Designing a minibinder against a Sneathiella nuclease

The target is a nuclease from Sneathiella, or possibly one domain of it.

Target sequence: MISPMFGRYLLISLIFLLSLSESPTARAGDAAMIELEILGDPGVGFAGDCRLTTGKLPEKRYRINGTAPAKYWLPGDAARCSFAKNAGSMGRLVARLTRRGVIEVEQTSPPPFRWLTLSSTGPWGDAQGLASAARPLWQ

The binder is a helical minibinder of 83 residues.

Starting design: MVEKYERKLRRKYEKLARELRKHAKTPEAREKYREKHVDLKFEFADIVNKVKDPEDKEKLVELADEYVVAFDELYEEVARKNQ

This is the structural model for those sequences.
């Protein structure tokens, strides 16, 4: 049922609200970001970096250190990341790359692995992930 | 706290937007600003990812995203006006 909230005053307010709602959908650009989520056992420490590609520009390295849980905004069209758990860690680390609300890859590094590597789909191929004891040599 | 970072994002955007309007009238000059736009995104990432509070970080991410979109729109406007 159309409520009193649709009256003349509410029409003005509704038009204002609709204008706000429509603005995000009318604006297209390269604002899509890569979201990196670090999960796993709370408090697990890690260090690493992501290598980010943007068009034809040289790949750029973006260093990331922290403790789970954490969330990072990564600029670029595609990302390839490697993380190591802090020395002596017996925790589980999980990393997830999401673009435009779609999870492209999620990888777990359980004990006794030290490393977690993951990449979105990019110039190197399809999204993938790996847990390993030694630093991965794949690229 | 968050206001300091908001000002940094705004100042970086406004500076680059002014330069684009003034200097990017030809395709050749404008091409430089595609690269500068990428640099701006990395500067924004450096600012945003320093923030630990989840609510503040989300607010800054949204603001940075708005500036990235605004720059794209401005770039296309400048290109269209100088065909």
């Amino acid at each position: 049922m159309i409520s009193p909230m649709f009256g003349r005053y509410l029409l003005i307010s509704l038009i204002f609200l609709l204008s706000l709602s429509e603005s995000p959908t009318a604006r297209a650009g390269d604002a899509a970001m890569i979201e990196l989520e670090i999960l796993g056992d709370p408090g697990v420490g890690f260090a690493g970096d992501c290598r980010l590609t943007t068009g034809k520009l040289p790949e750029k390295r973006y260093r990331i250190n922290g403790t789970a849980p954490a969330k990072y905004w990564l600029p670029g069209d595609a990302a390839r990341c490697s993380f190591a758990k802090n020395a002596g860690s017996m925790g589980r680390l999980v990393a997830r790359l999401t673009r435009r609300g779609v999870i492209e890859v999620e990888q777990t590094s359980p004990p006794p692995f030290r490393w977690l590597t993951l990449s979105s789909t990019g110039p190197w191929g399809d999204a993938q992930g790996l847990a390993s004891a030694a630093r991965p040599l794949w690229q | 706290m968050v206001e300091k970072y908001e000002r940094k994002l705004r100042r970086k955007y406004e500076k680059l937007a002014r330069e684009l309007r003034k200097h990017a009238k030809t395709p050749e000059a404008r091409e430089k600003y595609r690269e500068k736009h990428v640099d701006l995104k990395f500067e924004f990432a450096d600012i945003v990812n320093k923030v630990k509070d989840p609510e503040d970080k989300e607010k800054l991410v949204e603001l940075a995203d708005e500036y990235v979109v605004a720059f794209d729109e401005l770039y296309e406007e400048v290109a269209r006006k100088n065909q």

The site spans target strands carrying L52, K60, Y62, K71, Y72 and W73, and loops carrying R27 to M33, T54, L57 and P75. The binder meets it with its second and third helices. Every structure and binding effect described here comes from computation, not experiment. Each round alters the working design, the best so far, and is compared with it.

Round 1. What does A to S at position 64, in the binder's third helix, do? Prediction: Binding is predicted to stay about the same. Alanine rests against target W73, whereas the more polar serine only grazes target M33. The binder shifts, its F44 and A45 losing W73 and its V61 losing M33, while its K57 reaches W73. The rearrangement brings no clear gain, and alanine stays.

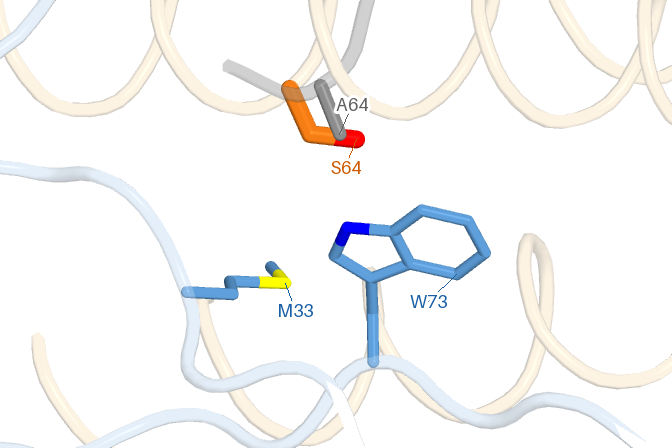
A to S at binder position 64 near target M33 and W73, with the old side chain gray, the new one orange and target residues blue. The close-ups each come from a single predicted structure, whose polar contacts are dashed; the discussion ignores those that don't recur across predictions.

Round 2. How does the binder fare with D to H at position 65 and E to K at position 66, both in the third helix? Prediction: It is predicted to bind better. H65 lies against target M33 as the aspartate did, and K66 brushes target L20 where the glutamate had no steady partner. Binder R34 gains target L57 and binder D46 gains a hydrogen bond to target Y62, while binder F44 loses W73. Removing negative charge may help, but neither replacement can be credited alone. Both enter the working design.

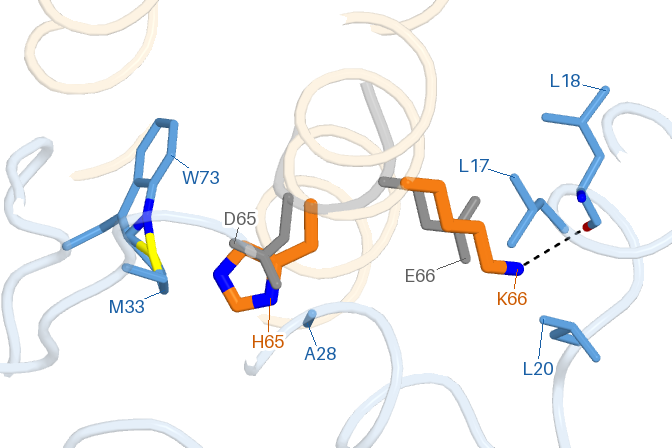
D to H at position 65 and E to K at position 66 near target L20 and M33, with the old binder laid onto the new pose.

Round 3. What follows from D to H at position 46 and N to S at position 49, in the second helix? Prediction: The pair is predicted to weaken binding greatly, and the binder cannot be placed reliably. Both original residues hydrogen-bond to target Y62, and N49 also touches target Y72 and bonds to the backbone of W73. Disrupting this polar network is a likely cause, though the round cannot apportion the blame. Neither replacement is kept.

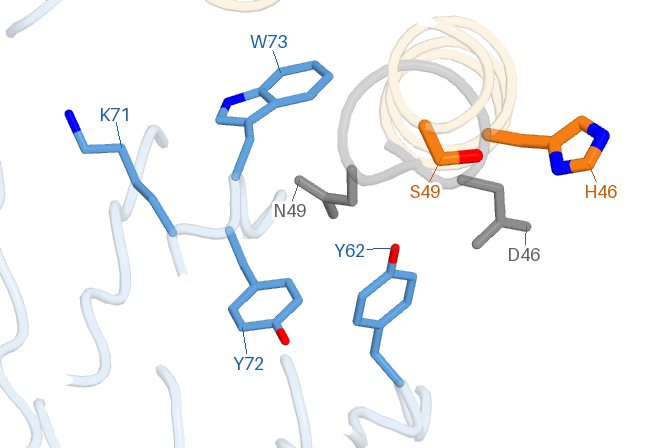
D to H at position 46 and N to S at position 49, laid onto the earlier pose near target Y62, Y72 and W73.

Round 4. What is the effect of E to P at position 35, in the second helix? Prediction: This replacement is predicted to strengthen binding. Glutamate lies against target L57, which proline hardly reaches. The pose shifts: binder R34 loses L57, binder V61 settles against target W73, and binder H65 meets target G29 and hydrogen-bonds to its backbone. Proline tends to bend a helix, so the benefit may come from reseating the binder. P35 is carried forward.

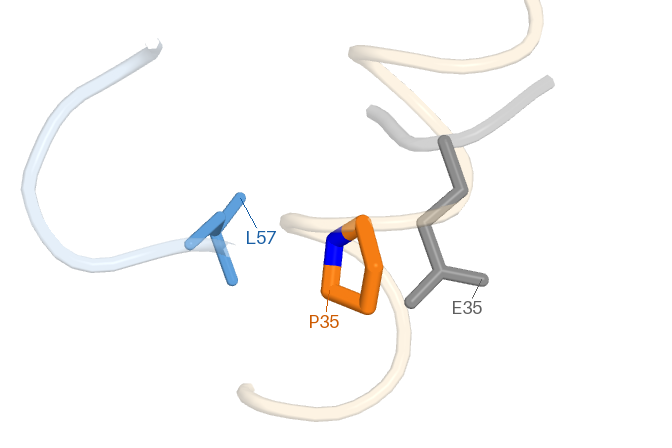
E to P at position 35, beside target L57.

Round 5. What about N to S at position 49 by itself? Prediction: The variant is predicted to bind far worse, with no dependable placement. Asparagine's amide can both donate and accept hydrogen bonds, and here it links target Y62 to the backbone of W73. Serine is probably too short to span them. This replacement could account for round 3, leaving the effect of histidine at 46 unknown. N49 stays.

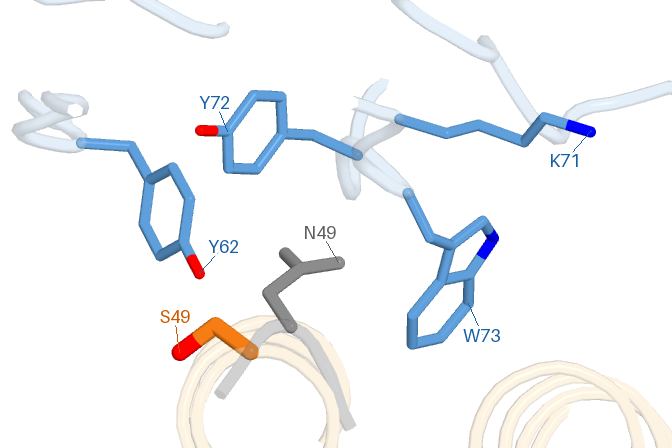
N to S at position 49, laid onto the earlier pose near target Y62, Y72 and W73.

Round 6. What happens with H to D at position 65, restoring the starting residue? Prediction: Little change in binding is predicted. Aspartate gives up histidine's contacts with target D30 and M33 but keeps the contact and backbone hydrogen bond with G29. The ring therefore seems dispensable in this setting, which cautions against crediting it for round 2. The working design retains H65.

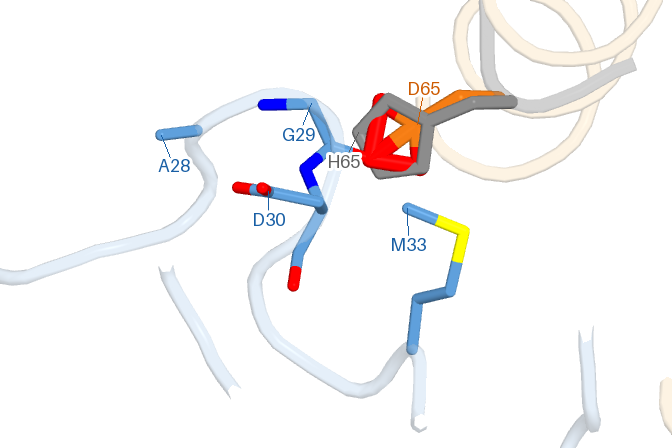
H to D at position 65, near target G29, D30 and M33.

Round 7. How do E to W at position 6 and V to W at position 48 affect the binder? Prediction: Binding is predicted to be much weaker, and no trustworthy pose emerges. E6, in the first helix, has no steady target contact, while V48, in the second, sits against target W73. A bulky indole at 48 could crowd that ring, though the replacements are not tested separately. Both are dropped.

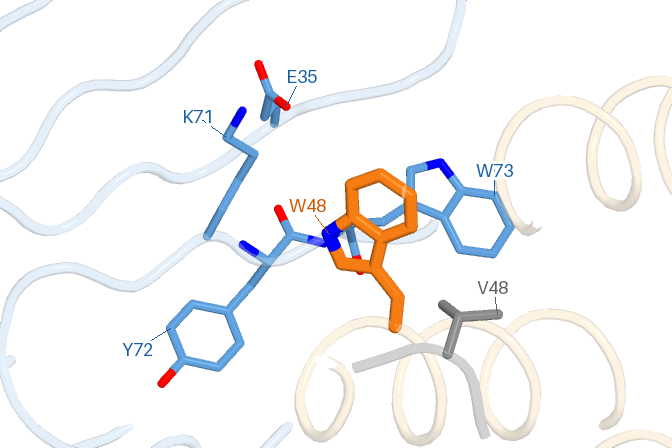
V to W at position 48, laid onto the earlier pose near target K71, Y72 and W73.

Round 8. What does A to M at position 45, in the second helix, do? Prediction: It is predicted to weaken binding sharply, leaving the binder's placement uncertain. Alanine nestles among target Y62, W73 and P75, with a backbone hydrogen bond to Y62. Methionine is also nonpolar, so the likely problem is size: a methyl group lets the helix approach closely, and a long side chain would hold it off. A45 remains.

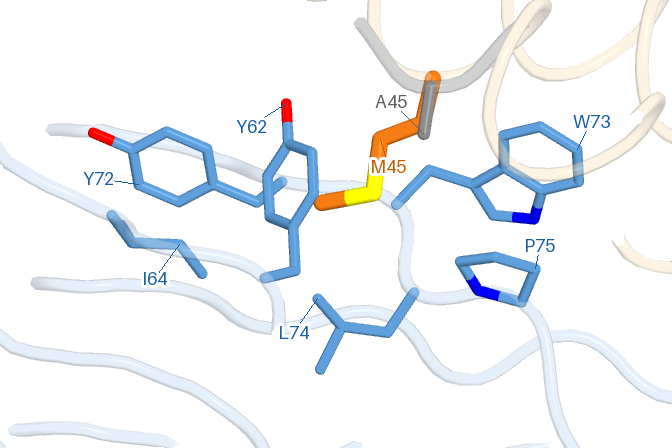
A to M at position 45, among target Y62, W73 and P75.

Round 9. What comes of H to Y at position 65? Prediction: The variant is predicted to bind about as well as the working design. Tyrosine only skims target G29 and A32, without histidine's backbone hydrogen bond or its contacts with D30 and M33. Together with round 6, this suggests that the target loop is undemanding about the side chain facing it here. Histidine is retained.

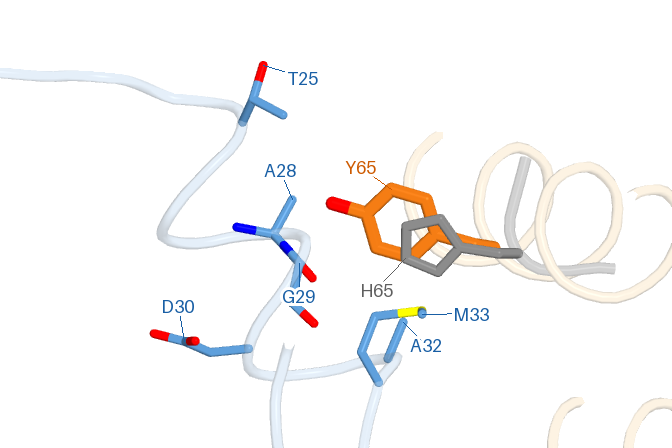
H to Y at position 65, near target G29, D30, A32 and M33.

Round 10. How does K to G at position 41, in the second helix, turn out? Prediction: The binder is predicted to bind better. Lysine leans on target P75, whereas glycine makes only glancing contact with W73 and P75, and binder H65 loses its hold on target G29. These contacts do not explain the gain, although removing a long, charged side chain may ease the fit beside P75. G41 joins the working design.

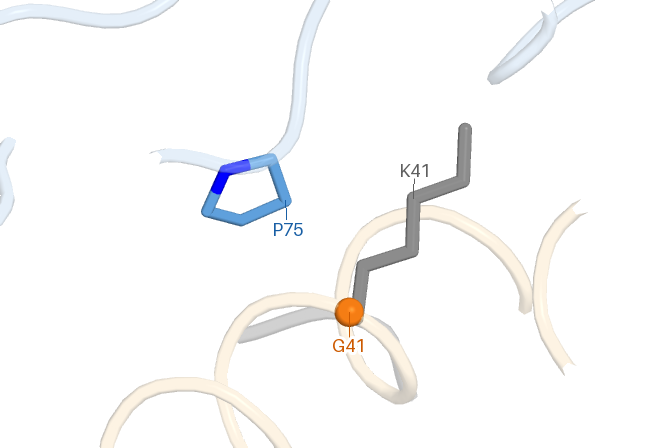
K to G at position 41, beside target P75.

Round 11. What is the result of F to L at position 42, in the second helix? Prediction: A large loss of binding is predicted. Phenylalanine fits against target L52, K60, Y62 and P75. Leucine keeps only Y62, and the binder adopts a different pose. Hydrophobicity alone seems insufficient, perhaps because a branched side chain cannot fill the space as a flat ring does. F42 stays.

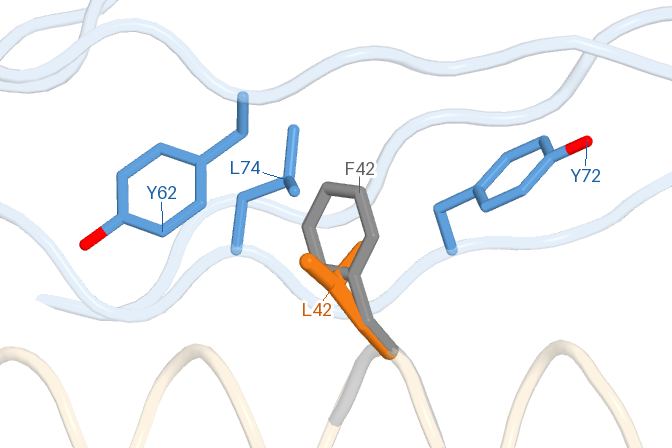
F to L at position 42 near target Y62, Y72 and L74, with the old binder laid onto the new pose.

Round 12. And F to Y at position 42? Prediction: Tyrosine is predicted to bind far worse than phenylalanine. It touches the same target residues, L52, K60, Y62 and P75, so the contacts offer no explanation. Its hydroxyl may be crowded or buried without a partner. With round 11, this points to a need for both the ring's shape and its nonpolar tip. Phenylalanine is kept.

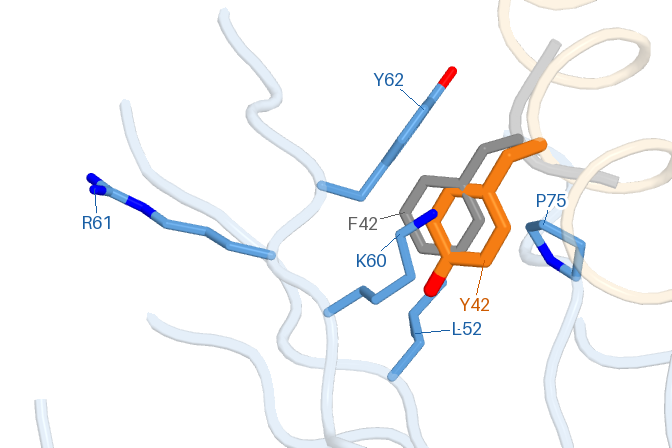
F to Y at position 42, among target L52, K60, Y62 and P75.

Round 13. What does F to P at position 44, in the second helix, do? Prediction: It is predicted to weaken binding severely, and the complex has no well-defined arrangement. In the working design F44 lies against target W73. Proline removes that aromatic surface and, lacking a backbone NH, probably distorts the helix between F42 and A45. Position 35, where it is accepted, lies nearer the edge of the interface. The replacement is discarded.

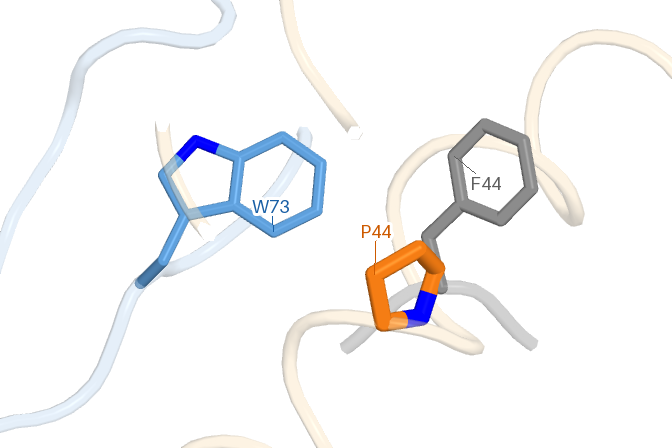
F to P at position 44, laid onto the earlier pose beside target W73.

Round 14. What follows from D to N at position 39, in the second helix? Prediction: The variant is predicted to bind much worse. Aspartate forms a salt bridge with target K60, while asparagine finds no steady partner and the binder takes another pose. Because the side chains are nearly the same size, the lost negative charge is the probable cause. D39 remains.

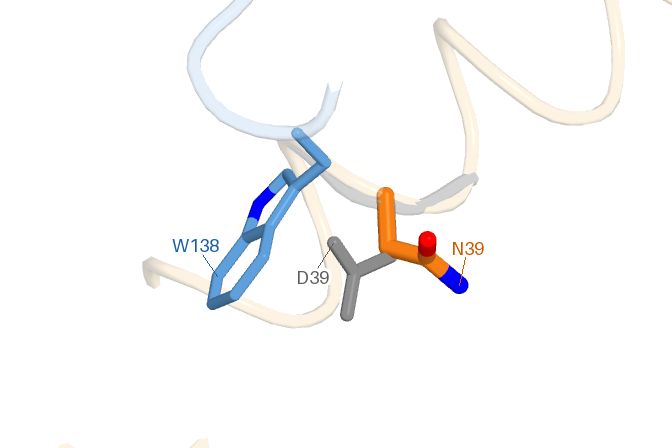
D to N at position 39 near target W138, with the old binder laid onto the new pose.

Round 15. How does the binder respond to A to R at position 45 and V to Y at position 68? Prediction: Together they are predicted to weaken binding greatly, with no reliable pose. A45 sits close against target Y62, W73 and P75, and V68, in the third helix, touches target G29 and W73. Crowding by arginine would fit the methionine result in round 8, but tyrosine may also contribute. Neither is adopted.

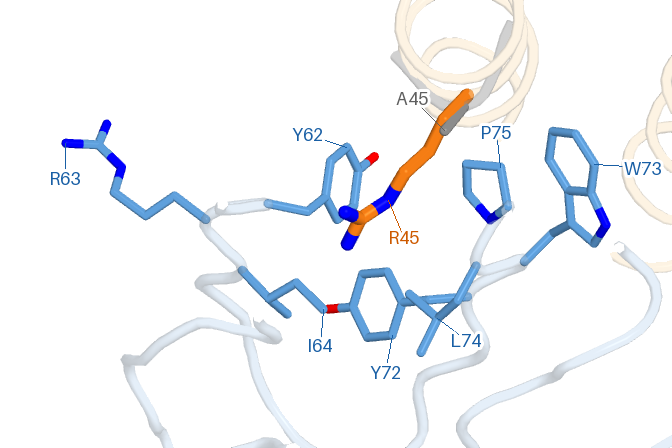
A to R at position 45, laid onto the earlier pose near target Y62, W73 and P75.

Round 16. What is the effect of N to T at position 49? Prediction: Far weaker binding is predicted, and the binder cannot be positioned with confidence. Like serine, threonine offers a short-reaching hydroxyl in place of the amide that bonds to target Y62 and the W73 backbone. Being polar is apparently not enough without the right geometry. Asparagine is retained.

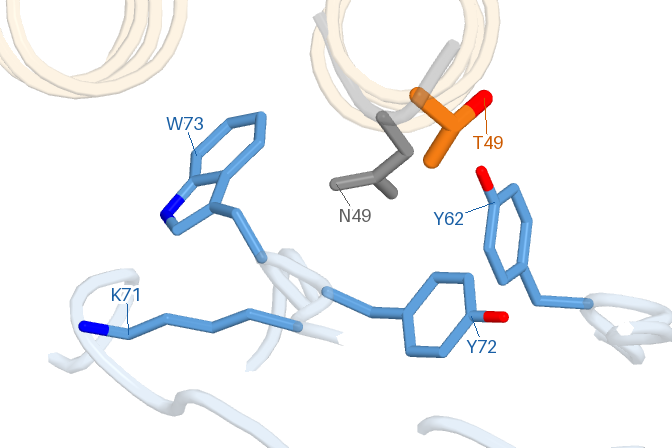
N to T at position 49, laid onto the earlier pose near target Y62, Y72 and W73.

Round 17. What happens with H to W at position 37 and N to M at position 49, both in the second helix? Prediction: This variant is predicted to bind far worse and has no convincing pose. H37 touches target A28, where tryptophan would add bulk. Methionine cannot reproduce N49's hydrogen bonds to target Y62 and W73, which fits the serine and threonine results, though tryptophan's share is unknown. Both are set aside.

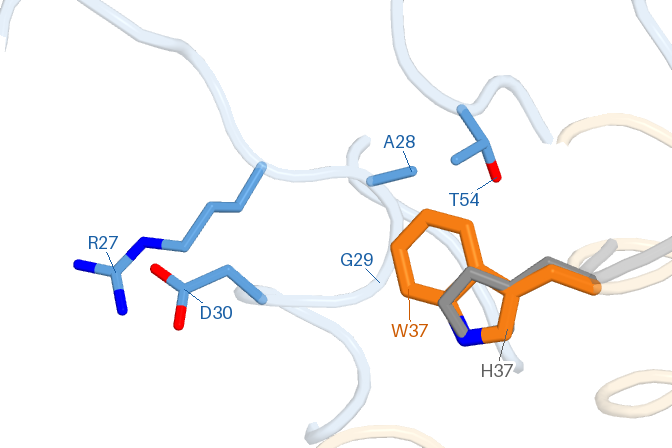
H to W at position 37, laid onto the earlier pose near target R27, A28 and T54.

The best design overall is the one from round 10, carrying E to P at position 35, K to G at position 41, D to H at position 65 and E to K at position 66. It is predicted to bind far better than the starting design, and its interface is modelled with confidence.

Final design: MVEKYERKLRRKYEKLARELRKHAKTPEAREKYRPKHVDLGFEFADIVNKVKDPEDKEKLVELAHKYVVAFDELYEEVARKNQ

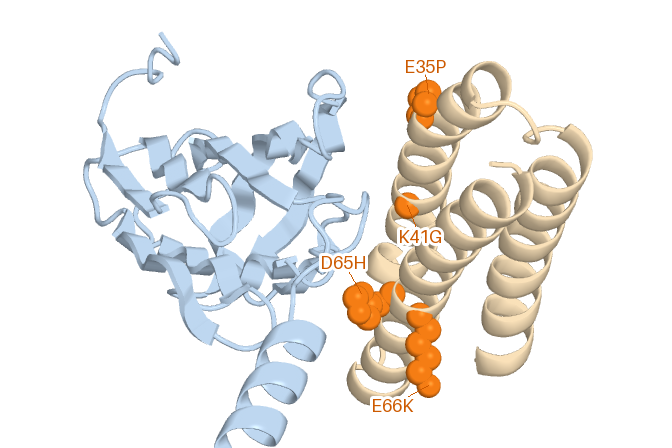
The final complex, with the target pale blue, the binder pale orange and side chains that differ from the start as orange spheres.

The predictions favor a binder whose second helix carries the interface. It needs a negative charge at position 39 for target K60, phenylalanine at 42 against target L52, K60, Y62 and P75, and a small alanine at 45 among target Y62, W73 and P75. Asparagine at 49 links target Y62 to the W73 backbone. Nonpolar binder residues F44, V48, V61, A64 and V68 gather around the W73 ring.

Nearer the edges, the predictions favor proline at 35 and glycine at 41, and accept histidine, aspartate or tyrosine at 65. They argue against neutralizing position 39, lengthening the side chain at 45, putting proline at 44, and even mild-looking replacements at 42 or 49. Larger rings at 37, 48 and 68 are suspect, but appear only alongside other replacements.